Tuning a minibinder against a ComF family protein

The target is a ComF family protein from Dermacoccaceae.

Target sequence: MPGAALQAFCDLALPRACAGCDEKRVALCERCLAELREALATPAFAALPSPCPVGFPTTWSQTPYDGAVAQLLRAFKDSGRSDLAPRLAKLLRSAVAGLAEYDESCLAALRSGRQMLVVPMPSRSTSTRARGREPTVELARLAVRGARPLVLCRALRTSAAGRDQAGLTAQERARNMHGAMRLTAIGRARVPGRFCVVVDDIVTTGSSLAEAHATLLDAGAAGVAAATVAATQRYGG

Starting binder: MTEEEEKERERRLERTVKIYLEVEPEGVDPETLERWKKFKEELRKKDIPPSEKLREIRRFLIDNGIDDFDLVLQAL

The predicted pose of the binder on its target:
């Protein structure tokens, strides 16, 4: 599908409709822009899934997953609206600041003279990788730009368990699927002794963040916390 | 959060606002810096909660394109 004309259009960021509300012939209408500015101005909050998975790390999110922000996150992830990345990355960086305001270990790490690792959550879907995009990495890269205490570190990957499972029994596949998150080579080199902030666009159940927390602690991280653009704010059973 | 944790957070917000009133952003043009100084003088006069003062500070930074993470870190 992507041709030179389509890529040129996307590079110019001239979408046919507002990503948040479908207003014609604007990239983002004034109302959706106002919602984004308000989300950014509002203090980040502690995300708390209900039920909360064992090992869920201290997690700060900038905004509820609703309204214009939810639509913009979907457009960014599912519809290739990469023009939204800078605005969404500012929300993510603001969540990191909110985490540092709350978590003394995180603030100490930011002030230590040692850079804090910002670790994007890996894509779980092979179809996302097949489409050639890593939305969470795009956000993380922009979030650390110009913020000297923060360094992007792609420390986590999903294992290729689905393809590597061809010769495994059902029991072996179950064990391989559980704990499928792994360190990358750079993660093994850089994570020991460093404070890590795992980042993602949305926290829902929190199970992936709990897995990332355990994986990074096992690798010797000095501390692990998380920040997301949005949280679903789901409570109850 | 417990009542004690909420009170501690409020004290931190108040301290954060006070530090913002003492610092200046780097890398901004002189007109934006003058607007920042004037904004801070007006904010000092307002009798509103620290959380609302912080919201106004964040809105000013956003509206003026001030994306200075070191400034944020100094205020924390």
């Amino acid at each position: 599908m992507p041709g030179a004309a389509l890529q040129a259009f996307c590079d110019l960021a001239l979408p046919r409709a507002c990503a948040g509300c479908d207003e014609k012939r604007v990239a983002l209408c004034e109302r959706c822009l106002a919602e984004l500015r308000e989300a950014l101005a509002t203090p980040a909050f502690a995300a708390l899934p209900s039920p909360c998975p064992v090992g869920f790390p201290t997690t700060w999110s900038q905004t509820p997953y609703d309204g214009a922000v939810a639509q913009l996150l979907r457009a960014f992830k599912d519809s290739g609206r990469s023009d939204l990345a800078p605005r969404l990355a500012k929300l993510l960086r603001s969540a990191v600041a909110g985490l540092a305001e709350y978590d003394e270990s995180c603030l100490a790490a930011l002030r230590s003279g040692r850079q804090m690792l910002v670790v994007p959550m890996p894509s779980r879907s092979t179809s996302t990788r097949a489409r050639g995009r890593e939305p969470t990495v795009e956000l993380a890269r922009l979030a650390v730009r110009g913020a000297r205490p923060l360094v992007l570190c792609r420390a986590l990957r999903t294992s290729a368990a689905g393809r590597d499972q061809a010769g495994l029994t059902a029991q072996e596949r179950a064990r391989n699927m559980h704990g499928a998150m792994r360190l990358t080579a750079i993660g093994r080199a850089r994570v020991p002794g460093r404070f890590c902030v795992v980042v993602d666009d949305i926290v829902t159940t929190g199970s992936s963040l709990a897995e990332a927390h355990a994986t990074l602690l096992d690798a010797g991280a000095a501390g692990v916390a998380a920040a997301t653009v949005a949280a679903t704010q789901r409570y109850g059973g | 959060m417990t009542e004690e944790e909420e009170k501690e957070r409020e004290r931190r917000l108040e301290r954060t606002v006070k530090i913002y009133l003492e610092v200046e952003p780097e890398g901004v043009d002189p007109e934006t810096l003058e607007r920042w100084k004037k904004f801070k003088e007006e904010l000092r006069k307002k009798d509103i909660p620290p959380s609302e003062k912080l919201r106004e500070i964040r809105r000013f930074l956003i509206d003026n394109g001030i994306d200075d993470f070191d400034l944020v870190l100094q205020a924390l």

All structures and binding outcomes here are computed predictions, and none has been measured.

Step 1. Binder L73, in helix 4, rests against target L110, R111 and P149, with a backbone hydrogen bond to R111. What does L73P do?

Result: The substitution is predicted to be severely damaging, and the starting design remains the current lead. No reliable bound structure emerges. Proline lacks a backbone NH and probably distorts this contact helix.

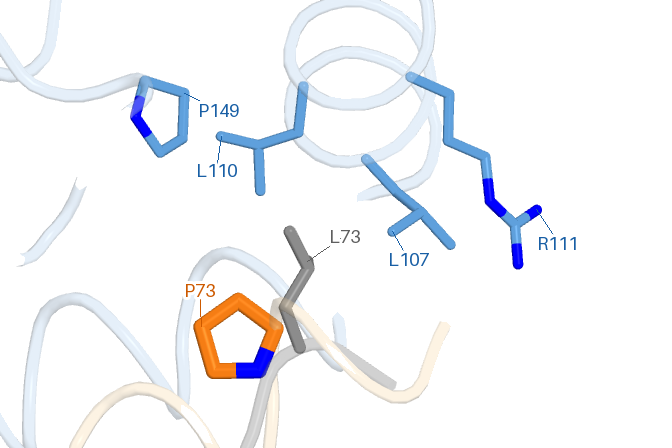
L73P beside target L110, R111 and P149, with the old side chain gray, the new one orange and target residues blue. In every panel, a dashed line is a polar contact in that particular model; the text goes by what most predictions agree on, which may be fewer bonds.

Step 2. Binder D70, in helix 4, has no consistent target partner. How does D70L fare?

Result: It is computed to be favorable and joins the current lead. The leucine grazes target R93, G146 and A147, while binder D68 gains a hydrogen bond to target S94 and binder L76 reaches target L110. A nonpolar side chain here may help the helix settle.

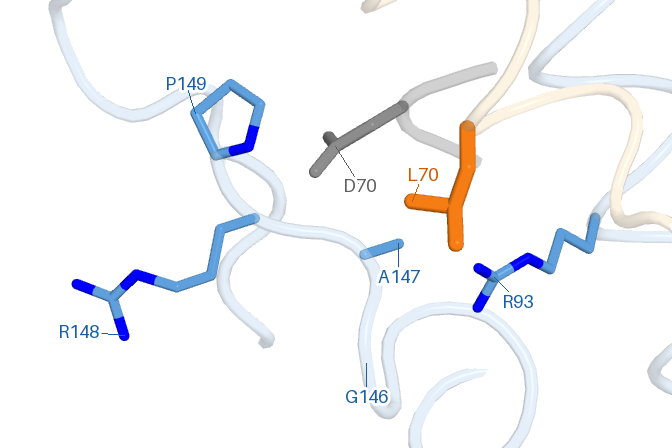
D70L near target R93, G146 and A147.

Step 3. Binder D68, in helix 4, hydrogen-bonds to target S94. What follows from reversing its charge with D68K?

Result: The reversal is predicted to be harmful and is dropped. Lysine keeps the bond and lies against target S94 and A97, but contacts with target Y235, P43 and T42 vanish elsewhere. Its positive charge may sit poorly near target R93.

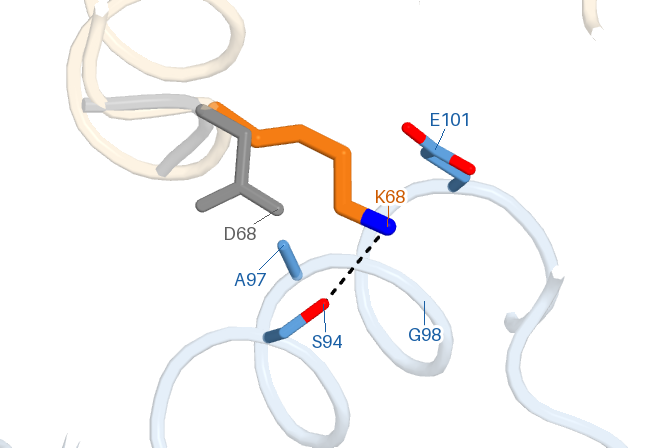
D68K near target S94 and A97.

Step 4. Binder D63, in helix 3, forms a salt bridge with target R37. What happens with D63E?

Result: This is computed to be unfavorable, so D63 stays. Glutamate finds no lasting target contact, suggesting that the bridge depends on side-chain length as well as charge.

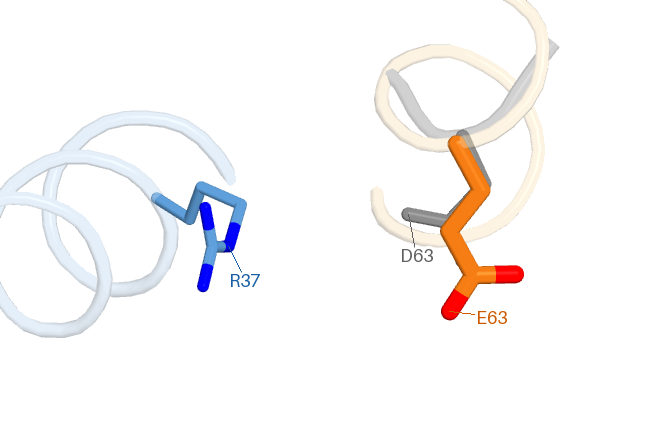
D63E beside target R37.

Step 5. Binder Y20, in helix 1, leans on target E101 and hydrogen-bonds to it. What is the effect of Y20G?

Result: It is predicted to be very harmful and is discarded. The binder cannot be placed with confidence. Glycine removes the ring and its hydroxyl, and may also loosen the helix.

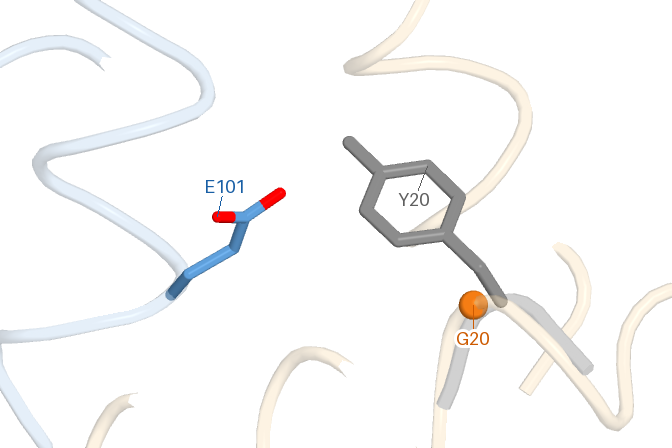
Y20G beside target E101.

Step 6. Binder loop residue D67 forms a salt bridge with target R93, while binder L73 touches target L110 and P149. How do D67V and L73N fare together?

Result: The pair is computed to be strongly unfavorable, yields no dependable complex and is dropped. Removing the charge or putting an amide on a nonpolar patch could each be responsible.

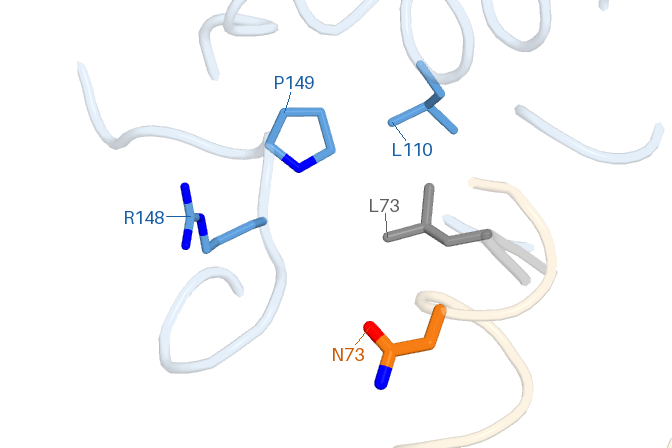
L73N near target L110 and P149.

Step 7. Binder E5, in helix 1, hydrogen-bonds to target Y235, and the binder's terminal L76 contacts target L107 and L110. What comes of E5M with L76M?

Result: The combination is predicted to be tolerated, with no clear gain, and is not adopted. Binder M5 lies against target Y235, and binder M76 keeps target L107. Methionine's nonpolar contacts may roughly replace what is lost.

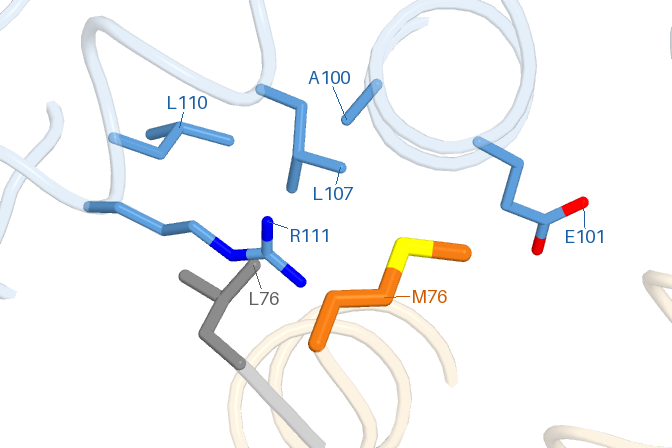
L76M near target L107 and L110.

Step 8. Binder L54, in helix 3, sits against target P43, and binder E5 bonds to target Y235. What do E5Q and L54E do?

Result: Together they are predicted to be damaging, and neither is kept. Both positions retain their partners, and binder R15 gains a salt bridge to target E104, but binder R55 stops packing against target T42. A charge against nonpolar P43 may be costly, though neither substitution is tested alone.

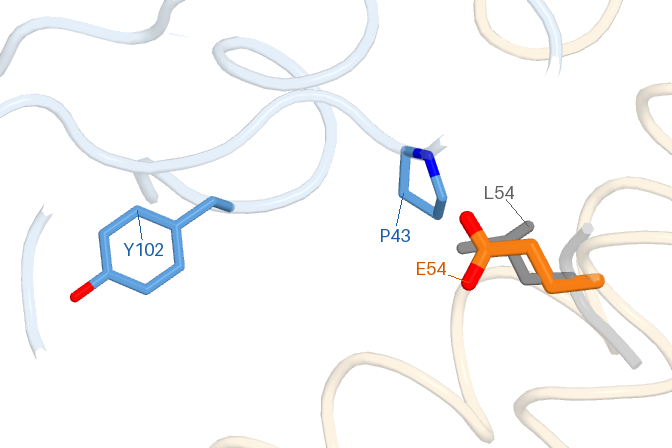
L54E near target P43 and Y102.

Step 9. Binder Y20 bonds to target E101, and binder D67 pairs with target R93. What about Y20H plus D67I?

Result: This pair is predicted to be highly damaging and is set aside. No trustworthy binding arrangement appears. Isoleucine cannot form the salt bridge, and histidine may fall short of tyrosine's reach; either could matter.

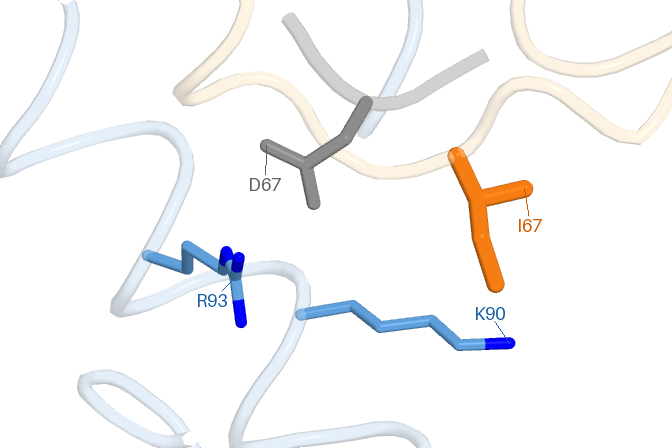
D67I near target K90 and R93.

Step 10. Binder D67 both touches target R93 and pairs with its charge. How does D67Q alone fare?

Result: It is computed to be unfavorable, so aspartate stays. The binder shifts, and glutamine instead touches target L40 and hydrogen-bonds to target K90. Helix 1 gains contacts, but hydrogen bonds to target A41 and S94 disappear. The salt bridge probably helps position the binder.

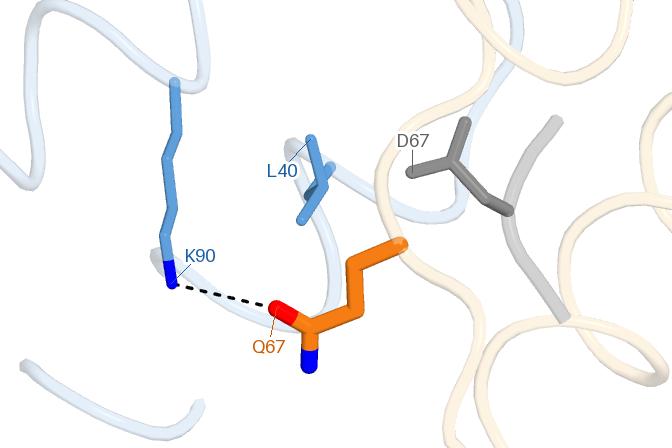
D67Q near target L40 and K90, with the old binder laid onto the new pose.

Step 11. Binder T16, in helix 1, only brushes target E101, while binder F69, in helix 4, nestles among target V96, A97, A147 and L150. What follows from T16V with F69L?

Result: The pair is predicted to be advantageous, and both enter the current lead. Binder V16 rests on target E101, and binder L69 keeps the ring's partners while adding target R93. Binder R12 also gains a hydrogen bond to target Y102. Closer packing is a plausible cause, but the credit cannot be divided.

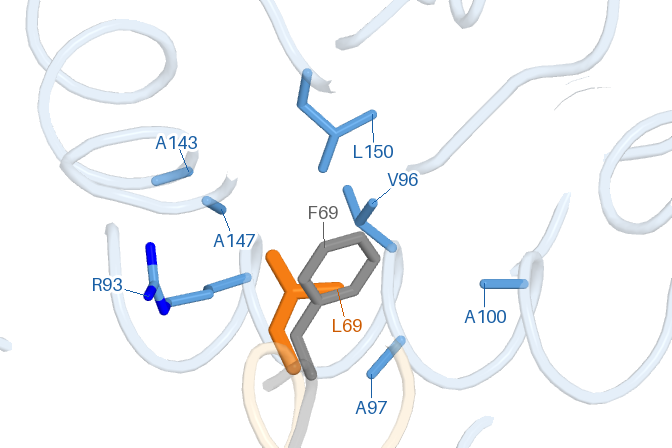
F69L among target R93, V96, A97, A147 and L150.

Step 12. Binder V72, in helix 4, lies against target E101. What does V72A do?

Result: The substitution is predicted to be harmless, but brings no clear benefit and is not kept. Alanine just grazes target A97. Hydrogen bonds to target Y235 and Y102 disappear, perhaps offset by binder L13 meeting Y102.

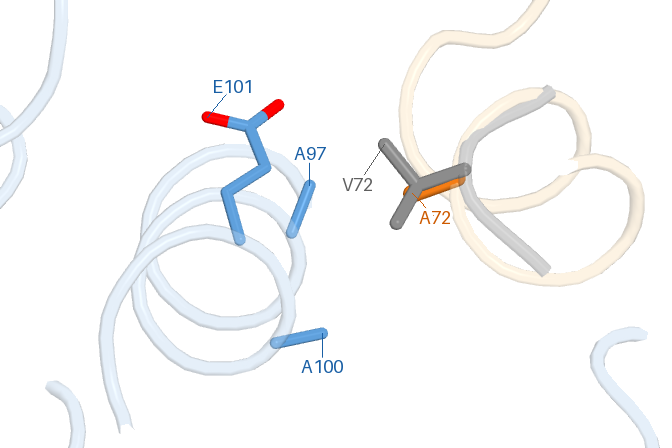
V72A near target A97, A100 and E101.

Step 13. In the current lead, binder L13 in helix 1 has no stable target contact. How does L13D fare?

Result: It is computed to be about neutral, and L13 stays. Aspartate hydrogen-bonds to target Y102 while binder R12 loses its bond there, so the exchange may cancel out.

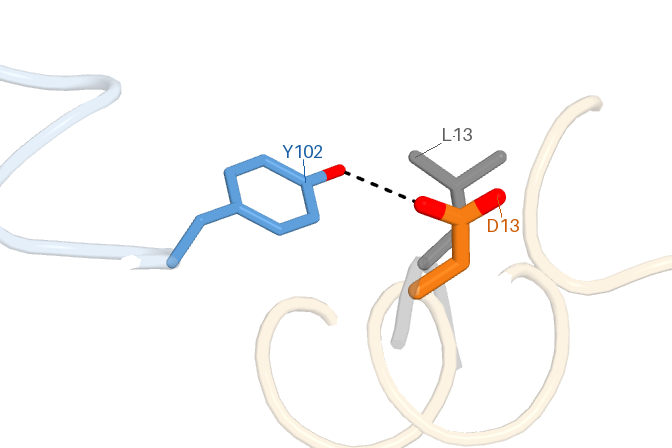
L13D beside target Y102.

Step 14. Binder L69 contacts target R93, V96, A97, A147 and L150. What is the effect of L69V?

Result: This is predicted to be very harmful, so leucine stays. Valine retains only target A97, and hydrogen bonds to target L40, Y102 and Y235 are lost. It is probably too short for a pocket that leucine and phenylalanine both reach into.

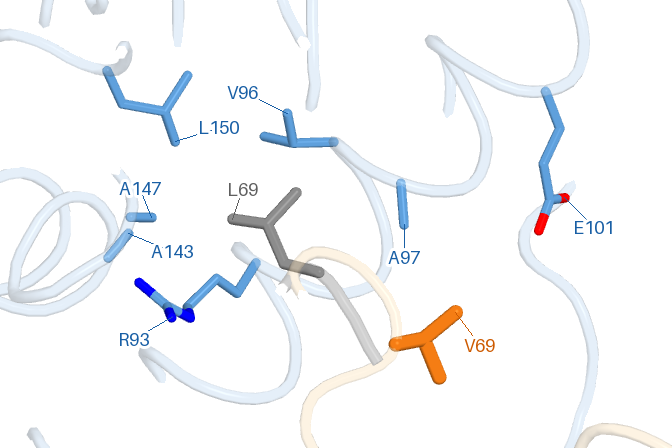
L69V among target V96, A97, A147 and L150.

Step 15. The binder's terminal M1 touches target Y235 and G236. Binder R58, in helix 3, lies on target A41 and P43 and hydrogen-bonds to target S94 and the L40 backbone. What happens with M1V and R58V?

Result: The combination is computed to be strongly unfavorable and is discarded. No convincing complex is modelled. Losing arginine's reach and hydrogen bonds is a likely cause, although M1V may contribute.

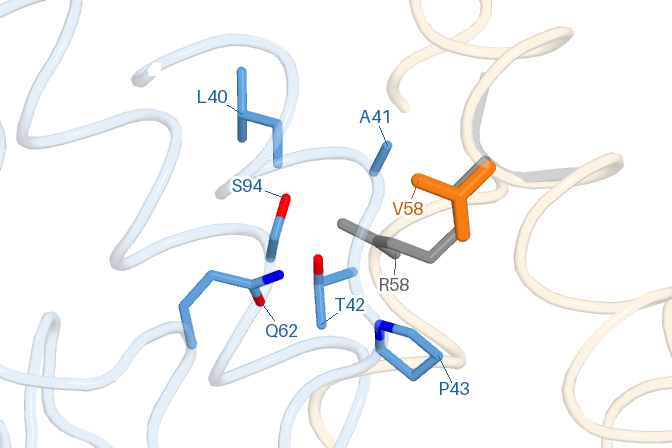
R58V near target L40, A41, P43 and S94, with the variant laid onto the earlier design's pose.

Step 16. Binder I19, in helix 1, skims target E101, and binder I62, in helix 3, rests on target L40 and A41. What comes of I19R with I62F?

Result: The pair is predicted to be helpful, and both are kept. Binder R19 hydrogen-bonds to the target E101 backbone and touches target L107, while binder F62 adds target R37 to its contacts. These gains apparently outweigh placing R19 near the like-charged target R111 and losing binder R55's bonds to target E38 and T42. Neither substitution's share is isolated.

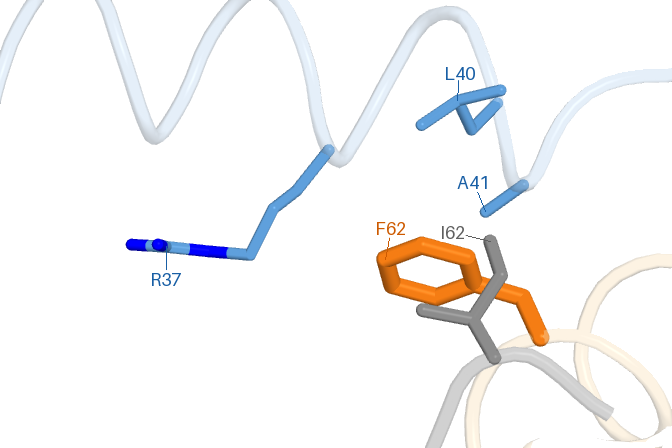
I62F beside target R37, L40 and A41.

The best design overall carries T16V, I19R, I62F, F69L and D70L, and is predicted to bind far better than the start.

Final binder: MTEEEEKERERRLERVVKRYLEVEPEGVDPETLERWKKFKEELRKKDIPPSEKLREIRRFLFDNGIDDLLLVLQAL

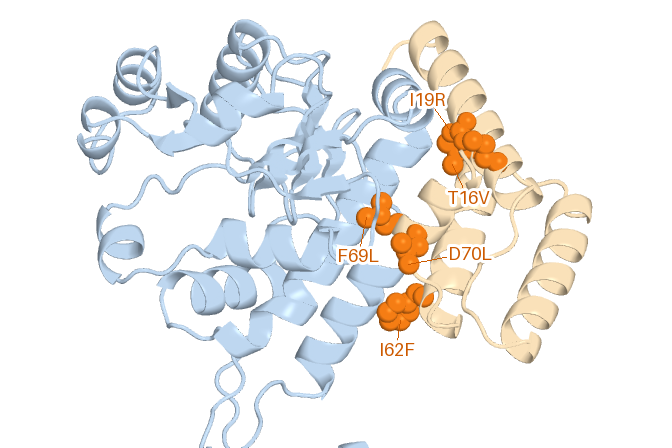
The final complex, with the target pale blue, the binder pale orange and side chains that differ from the start as orange spheres.

The predictions favor a nonpolar face on binder helix 4: leucine at 69 for the target pocket around V96, A97, A147 and L150, leucine at 70 by target A147, and leucine at 73 against target L110. Around it, they favor binder aspartates at 63, 67 and 68, facing target R37, R93 and S94 respectively, and tyrosine at 20 for target E101. Binder V16, R19, R58 and F62 also appear well suited, though that evidence comes only from paired substitutions.

Binder positions 5, 13, 72 and 76 accept some variation. The predictions argue against proline at binder position 73, glycine at 20, valine at 69, a longer acid at 63, a neutral residue at 67 and lysine at 68.